Learning a nanobody interface on the DNA polymerase III chi subunit

The target is the chi subunit of DNA polymerase III from Alphaproteobacteria, possibly one domain of it. In bacteria, chi is an accessory protein of the machinery that copies the chromosome. The binder is a nanobody, a single antibody domain that usually reaches its target through three loops, CDR1, CDR2 and CDR3. Residues in both chains are numbered sequentially along the sequences shown.

Target sequence: MTDISFYHLIKRSLEHVLPKLLEKTLEAGGRAVIFASSEERVKEIDDLLWTYNPNSWLPHGTSKDGFTAEQPVWITCENDNANDASYLFLIDGIRLEQINGYKRIFDLFDGHDENAVIDARTRWTFYKEKGVQPTYWQEDENGKWAKAQ

Starting nanobody: QVQLQESGGGLVQAGGSLRLSCAASGRTSGIFVMGWFRQAPGKEREFVAAIYWSSGSTYDADSVKGRFAISRDNAKNTVYLQMNSLKPEDTAVYYCAADIWPSGRGRYTSGRYWGQGTQVTVSS

Co-folded model of the target and the binder:
Amino acid sequence: MTDISFYHLIKRSLEHVLPKLLEKTLEAGGRAVIFASSEERVKEIDDLLWTYNPNSWLPHGTSKDGFTAEQPVWITCENDNANDASYLFLIDGIRLEQINGYKRIFDLFDGHDENAVIDARTRWTFYKEKGVQPTYWQEDENGKWAKAQ
Amino acid sequence: QVQLQESGGGLVQAGGSLRLSCAASGRTSGIFVMGWFRQAPGKEREFVAAIYWSSGSTYDADSVKGRFAISRDNAKNTVYLQMNSLKPEDTAVYYCAADIWPSGRGRYTSGRYWGQGTQVTVSS
Repeated sequence: MTDISFYHLIKRSLEHVLPKLLEKTLEAGGRAVIFASSEERVKEIDDLLWTYNPNSWLPHGTSKDGFTAEQPVWITCENDNANDASYLFLIDGIRLEQINGYKRIFDLFDGHDENAVIDARTRWTFYKEKGVQPTYWQEDENGKWAKAQ
Repeated sequence: QVQLQESGGGLVQAGGSLRLSCAASGRTSGIFVMGWFRQAPGKEREFVAAIYWSSGSTYDADSVKGRFAISRDNAKNTVYLQMNSLKPEDTAVYYCAADIWPSGRGRYTSGRYWGQGTQVTVSS
């Protein structure tokens, strides 16, 4: 059963939320793939995962690093699951055409961008029409993720 | 289980160079990434550079890009940081770090290994 979660980013940005979700994925023994909109975005996420934490980095790779099948986190703009990941992270408004084969799908979008919110609702409707029951998450007053439906 | 030993720190004049070394010993199979962080007095620790152990692919922080170069010698389980064009703001304790996670399979344990640090002091 594929679980699709939409993360409405308001209080915390993508740059804060994405690395934390990836840490949890790796701690759970999962592997992750990130679909980004362009080579420039791949580079921006690559830079982020090296530097986001003053006491750590996240192990990851992109096309420049090789060893694709062995990467714990793969970042791609080719929308390919090259590291055989069960956890998929969609950024930049990317719509997934084929949802089968993933355990969990995270759709992260900028809640301050009106067009991004409208586009996320369109993706939500698309997945519901395919028979999936997505979950919609927003931060509550304490910074915890809560269902908003 | 893995021990990291830094060397090569010291006092140098601005514009000078130093080469840091970090040798890994113990159970070193499965080293995935090695690299360097630094911490200046009163400041938060910050990333400096990292190298993928198998491929040799590298990444340098913007603050040192073009001046520092990380490299490795897999046979000696050693990573190097060549520091050129040193500035007083490069003054810090430099820490070697290593992650162990063979092939990215199985659970990632956050058991990052750290060296004791080596002092680099750049005088004006």

The site on the target combines helices with a connecting loop. W50 and W57 offer broad aromatic surfaces, with P54, P59, P72, L26 and F67 adding nonpolar ones. Around them sit acidic residues: E23, D46, D47, D65 and E70. In the starting model, the nanobody's F32 (CDR1) packs against P59 and P72. In CDR2, Y52 and Y59 lie on W50, S54 touches F67, and S57 hydrogen-bonds to D65. In CDR3, D99 and R112 meet W57, while W101 and Y108 cover L26 and P59.

Both the structures and the verdicts on binding here are computed, not measured, so whether any of these designs truly binds is unknown. Each trial changes the reference, meaning the best design so far.

Trial 1 makes two mutations in CDR2, Y52→T and Y59→M. One swaps an aromatic residue for a small polar one, the other for a flexible nonpolar one. How does the interface respond?

Result: predicted binding is greatly reduced, and the reference stays as it is. Y52 had packed on W50, H60 and D65 and hydrogen-bonded to the backbone of H60; Y59 had packed on W50 and D47 and hydrogen-bonded to D47. The new complex is not modelled with confidence, so its contacts cannot be read. Losing two aromatic rings beside W50 may contribute, but the mutations are not separated.

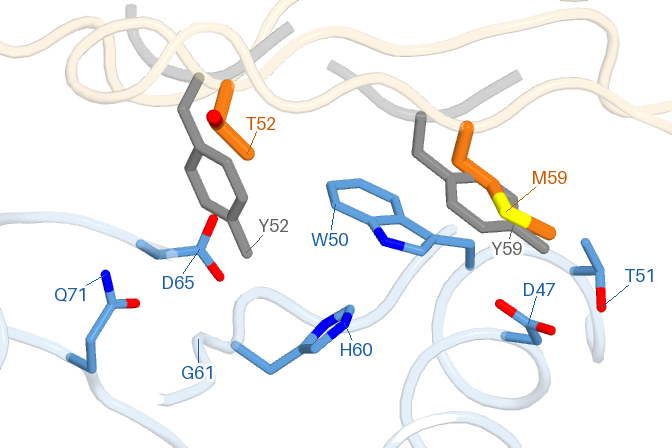
Close-up of Y52→T and Y59→M, with the old side chains gray, the new ones orange, and target residues D47, W50, T51, H60, G61, D65 and Q71 blue. Only one of the repeated predictions is pictured each time, with dashes for its possible hydrogen bonds; the description keeps to bonds found in a majority of the models.

Trial 2 pairs Y52→I in CDR2 with R105→H in CDR3. A branched nonpolar side chain replaces a tyrosine, and a histidine replaces an arginine. Does the interface hold?

Result: again predicted binding is greatly reduced, so the reference is kept. R105 had only sat near the target's R31, a like charge, whereas Y52 had real contacts to lose. Isoleucine cannot make a side-chain hydrogen bond to H60, which may matter. Still, without a trustworthy pose, neither mutation can be blamed alone.

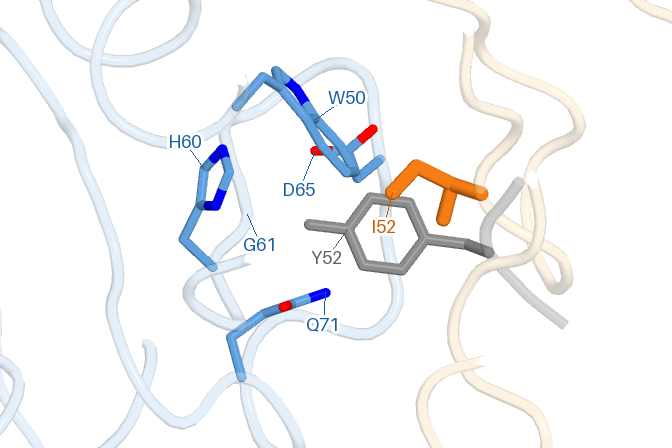
Close-up of Y52→I, with target residues W50, H60, G61, D65 and Q71.

Trial 3 changes two serines: S54→R in CDR2 and S110→Y in CDR3. Both small side chains become large, one of them charged and the other aromatic. Is there room and use for them?

Result: predicted binding is improved, and this double mutant becomes the reference. R54 keeps the packing on F67 and adds a salt bridge with E70. Y110, where serine had no steady contact, now packs on E23, L26, E27 and L58. W101 gives up L26 and P59 in exchange. Opposite charge at E70 and added aromatic surface plausibly both help, but their shares are unknown.

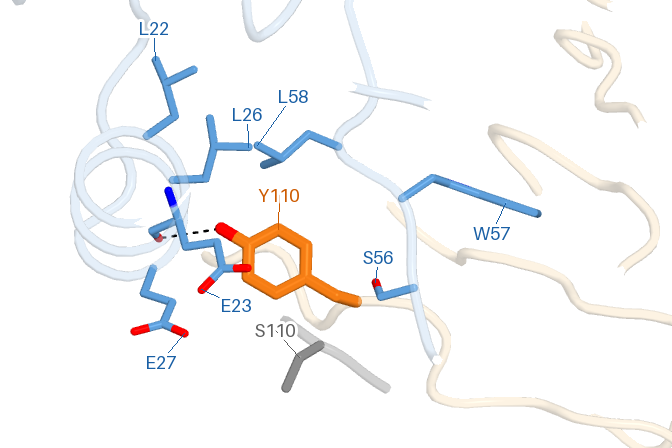
Close-up of S110→Y, with target residues L22, E23, L26, E27, S56, W57 and L58.

Trial 4 makes a single CDR3 mutation, Y108→V. The side chain stays largely nonpolar but loses its ring and much of its size. Is the smaller residue enough?

Result: predicted binding is reduced, and Y108 remains in the reference. Tyrosine packs on L26 and P59; valine only grazes L26 and G29. W101 regains L26, while Y110 loses E23. The likely reason is that valine is too small to cover the same surface.

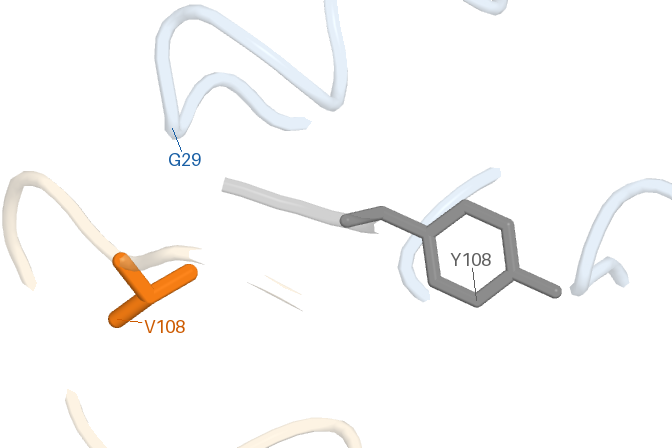
Close-up of Y108→V, with the old binder laid onto the new pose and target residue G29 drawn.

Trial 5 combines F32→S in CDR1 with Y52→I in CDR2. Two aromatic side chains go at once, one replaced by a small polar residue and the other by a nonpolar one. What follows?

Result: there is a large drop in predicted binding, and the reference does not move. F32 had packed on P59 and P72, and Y52 on W50, with its hydrogen bond to the backbone of H60. No reliable arrangement emerges for the mutant, so the contacts cannot say which loss weighs more.

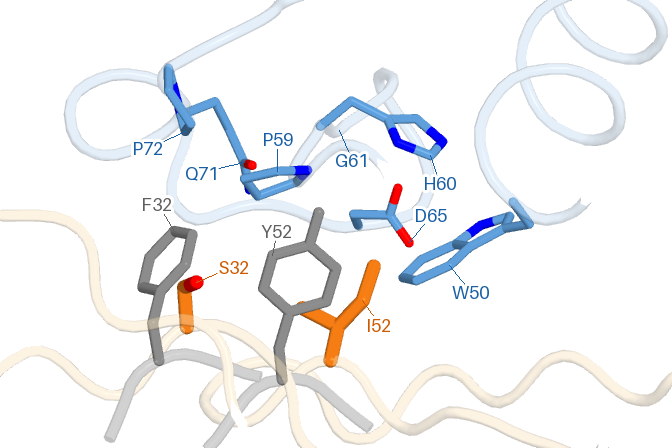
Close-up of F32→S and Y52→I, with target residues W50, P59, H60, G61, D65, Q71 and P72.

Trial 6 returns to a CDR3 position altered earlier, with Y110→K. A positive charge on a flexible chain takes the place of an aromatic ring. Which does this part of the target prefer?

Result: predicted binding is essentially unchanged, so the mutation is not carried forward. K110 loses the packing on L26, E27 and L58 but forms a salt bridge with E23, with K20 close by as a like charge. W101 recovers L26 and P59, and the backbone of G104 hydrogen-bonds to R31. The gains and losses may simply offset one another.

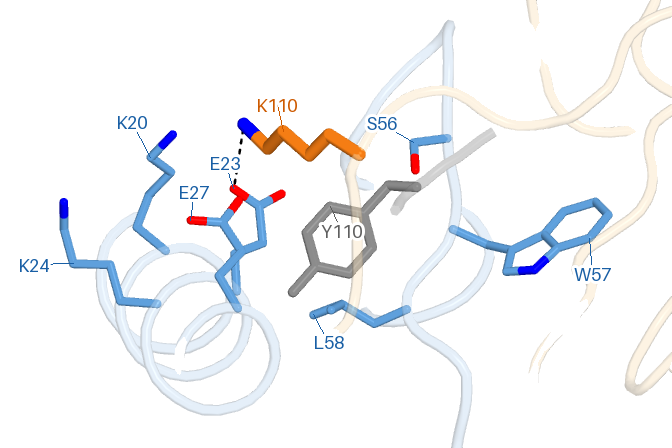
Close-up of Y110→K, with target residues K20, E23, K24, E27, S56, W57 and L58.

Trial 7 places two mutations in CDR2, R54→E and S57→P. One reverses a charge; the other replaces a small polar residue with a rigid nonpolar one. Does CDR2 tolerate them?

Result: predicted binding is greatly reduced, and the reference keeps R54 and S57. E54 still packs on F67, but the salt bridge with E70 is gone and two negative charges now share the neighborhood. P57 still touches D65 without the hydrogen bond that serine made, although Y52 gains one there. Lost charge pairing is a reasonable suspect, but the two mutations remain entangled.

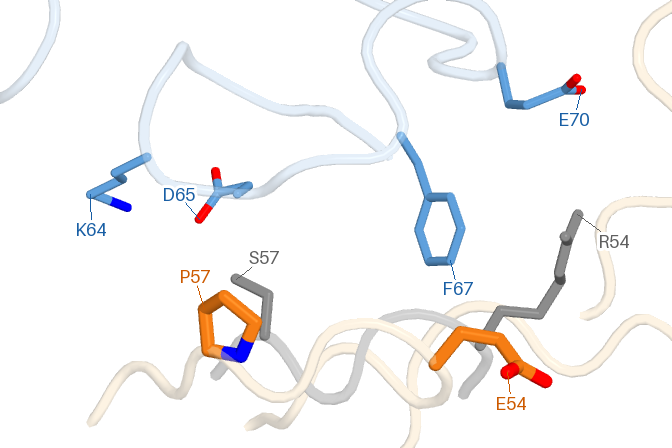
Close-up of R54→E and S57→P, with target residues K64, D65, F67 and E70.

Trial 8 tries S57→R in CDR2 together with G104→P in CDR3. A long positive side chain enters one loop and a rigid residue the other. Is the added charge worth having?

Result: predicted binding is reduced, and the reference is retained. R57 does form salt bridges with D46 and D65 and packs on K64 and D65. Yet the whole pose shifts: Y108 leaves L26 and P59, and S55 moves from F67 to D65. New salt bridges apparently do not repay what is lost elsewhere, and P104, which barely meets R31 just as glycine did, may or may not share the blame.

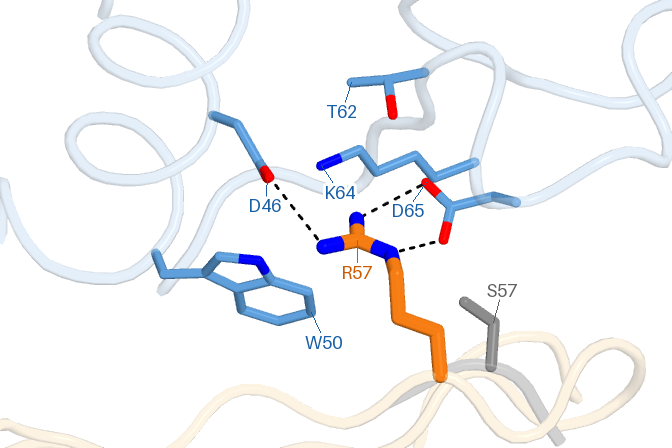
Close-up of S57→R, with target residues D46, W50, T62, K64 and D65.

Trial 9 joins Y52→R in CDR2 with D99→L in CDR3. A positive side chain replaces an aromatic one, and a nonpolar side chain replaces a negative one. Do these exchanges suit the site?

Result: predicted binding is improved, and both mutations enter the reference. R52 keeps the hydrogen bond to the backbone of H60 and adds a salt bridge with D65, though it gives up W50. L99 loses D99's hydrogen bond to W57 but packs on both W57 and P59. Y108 lets go of L26 and P59, while Y110 picks up P59. Charge pairing and nonpolar contact both fit the gain, which this pair alone cannot divide.

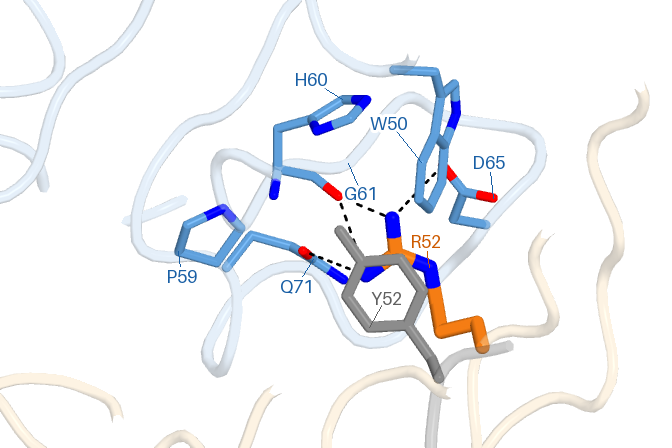
Close-up of Y52→R, with target residues W50, P59, H60, G61, D65 and Q71.

Trial 10 pairs F32→Q in CDR1 with Y110→V in CDR3. Two aromatic residues give way, one to a polar side chain and one to a small nonpolar one. Can the interface adjust?

Result: predicted binding is reduced, and the reference stands. Q32 leaves P59 and P72, only brushing E70. V110 still packs on P59. New contacts do appear, with W101 hydrogen-bonding to the backbone of E70 and Y108 reaching R31, but S55 loses F67. Polar glutamine seems a poor substitute on two prolines, though the trial cannot isolate it.

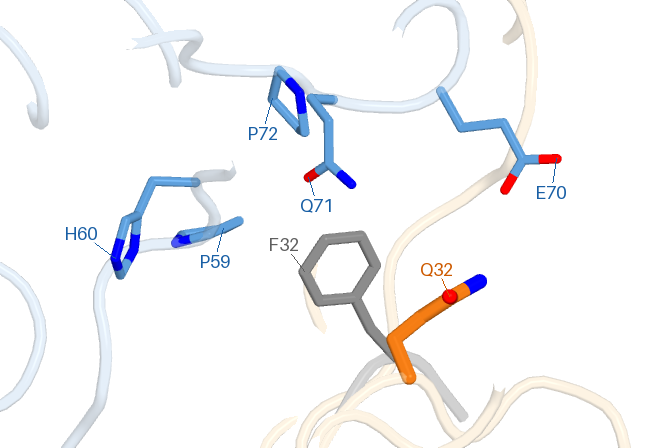
Close-up of F32→Q, with target residues P59, H60, E70, Q71 and P72.

Trial 11 tests the same CDR1 position alone, with F32→V. The side chain remains nonpolar but becomes much smaller. Is nonpolar character sufficient?

Result: predicted binding is greatly reduced, so F32 stays. Valine makes no steady contact with the target, whereas phenylalanine packs on P59 and P72. With nothing else mutated, the loss belongs to this change, and insufficient size is the likely cause.

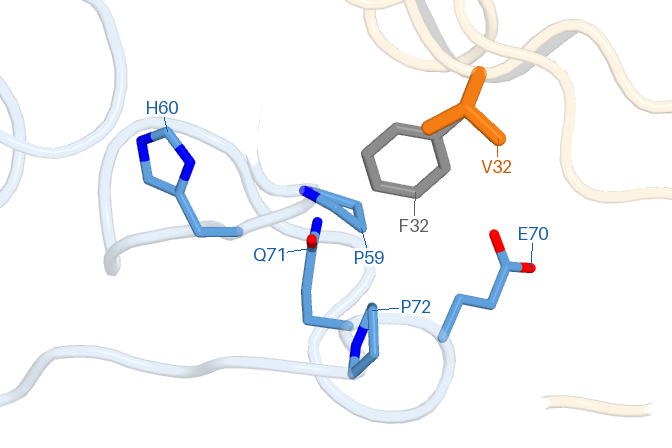
Close-up of F32→V, with target residues P59, H60, E70, Q71 and P72.

Trial 12 reverses one half of an earlier pair, with R52→Y in CDR2, while L99 stays in place. Which side chain serves better here?

Result: predicted binding is reduced, and the reference keeps R52. Tyrosine regains packing on W50 and H60, still touches D65, and hydrogen-bonds to the backbone of H60. S55 and S57 also gain contacts with D65. What disappears is the salt bridge with D65, so opposite charge probably outweighs the extra packing.

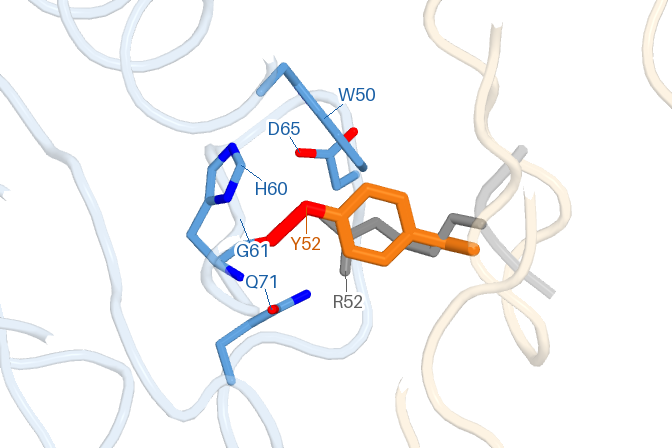
Close-up of R52→Y, with target residues W50, H60, G61, D65 and Q71.

Trial 13 makes one CDR3 mutation, R112→M. A charged side chain becomes a flexible nonpolar one. Does the interface miss the charge?

Result: predicted binding is improved, and M112 joins the reference. R112 had packed on S56 and hydrogen-bonded to it; M112 packs on S56 and also on W57, while F37 loses S56. Nonpolar contact with the tryptophan probably makes up for the missing hydrogen bond.

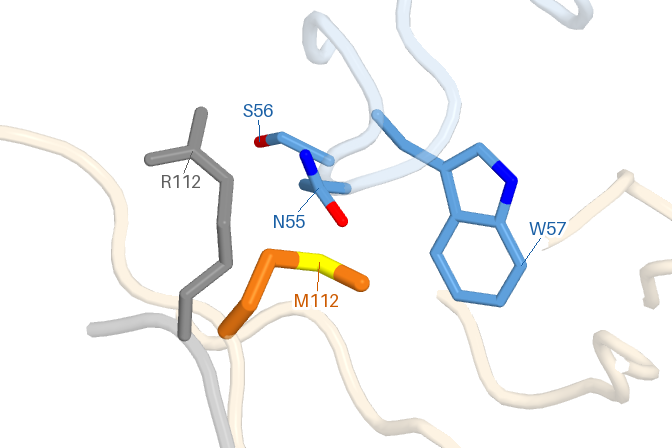
Close-up of R112→M, with target residues N55, S56 and W57.

Trial 14 strips a CDR3 side chain almost entirely, with R107→G. Does the arginine contribute?

Result: predicted binding is about the same, and the reference is left alone. In the starting design R107 hydrogen-bonded to the backbone of E27, but in the current reference it has no steady contact, and neither does G107. With no contact to lose, little change is unsurprising.

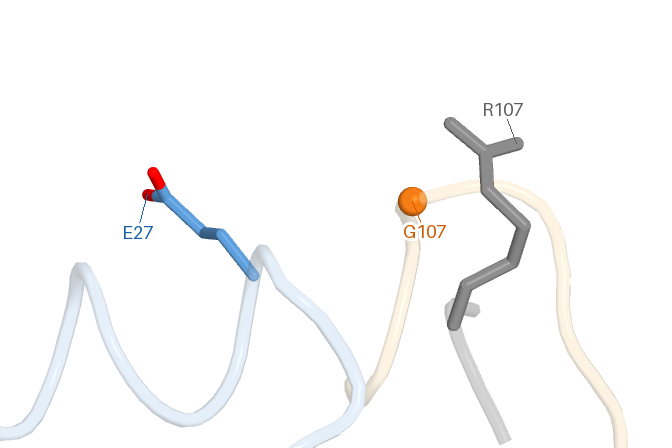
Close-up of R107→G, with the old binder laid onto the new pose and target residue E27 drawn.

Trial 15 combines V33→T in CDR1 with G104→I in CDR3. One mutation adds polarity at nearly constant size; the other adds nonpolar bulk. Does either register?

Result: no real change in predicted binding, and the reference is not replaced. T33 packs on W50 and W57 just as valine does, and position 104 has no steady contact before or after. The backbone of T58 gains a hydrogen bond to K64, without visible benefit. Similar size probably lets threonine fill valine's place.

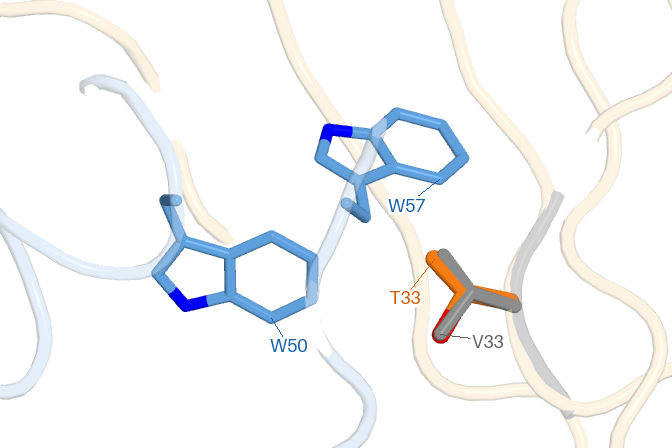
Close-up of V33→T, with target residues W50 and W57.

The best design overall is therefore the reference from trial 13, carrying S54→R, S110→Y, Y52→R, D99→L and R112→M. Its predicted binding is far better than that of the starting nanobody, and its interface is modelled with confidence.

Final nanobody: QVQLQESGGGLVQAGGSLRLSCAASGRTSGIFVMGWFRQAPGKEREFVAAIRWRSGSTYDADSVKGRFAISRDNAKNTVYLQMNSLKPEDTAVYYCAALIWPSGRGRYTYGMYWGQGTQVTVSS

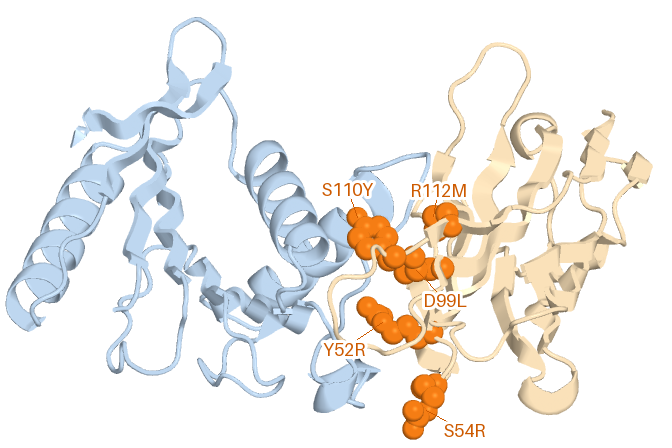
The whole final complex, with the target pale blue, the binder pale orange, and the side chains that differ from the start shown as orange spheres.

What does this target want from a binder? The predictions favor positive side chains facing its acidic residues, and nonpolar ones over its tryptophans and prolines. At 52, arginine does best, pairing with D65 and, in the final model, D46 as well. Tyrosine is second, and the pairs containing threonine or isoleucine fare far worse. At 54, arginine suits E70 and glutamate looks unwise, though both came with partners.

At 32, the predictions favor a large aromatic residue against P59; valine alone is costly, and serine and glutamine appear only in losing pairs. Methionine is preferred to arginine at 112, beside W57. Leucine at 99 suits W57 and P59, but was never tested apart from R52. At 110, tyrosine and lysine scored alike in an earlier reference, so that position accepts more than one solution. Tyrosine beat valine at 108, also in an earlier reference, but it has no steady contact in the final model.

Two cautions remain. A new salt bridge is not automatically a gain: arginine at 57 made two while the pose shifted, so serine, which hydrogen-bonds to D65, looks safer. And positions without steady contact, such as 107, offer little to gain or lose by the mutation tried. The predictions favor spending changes where a side chain can meet the target with matching chemistry and enough size.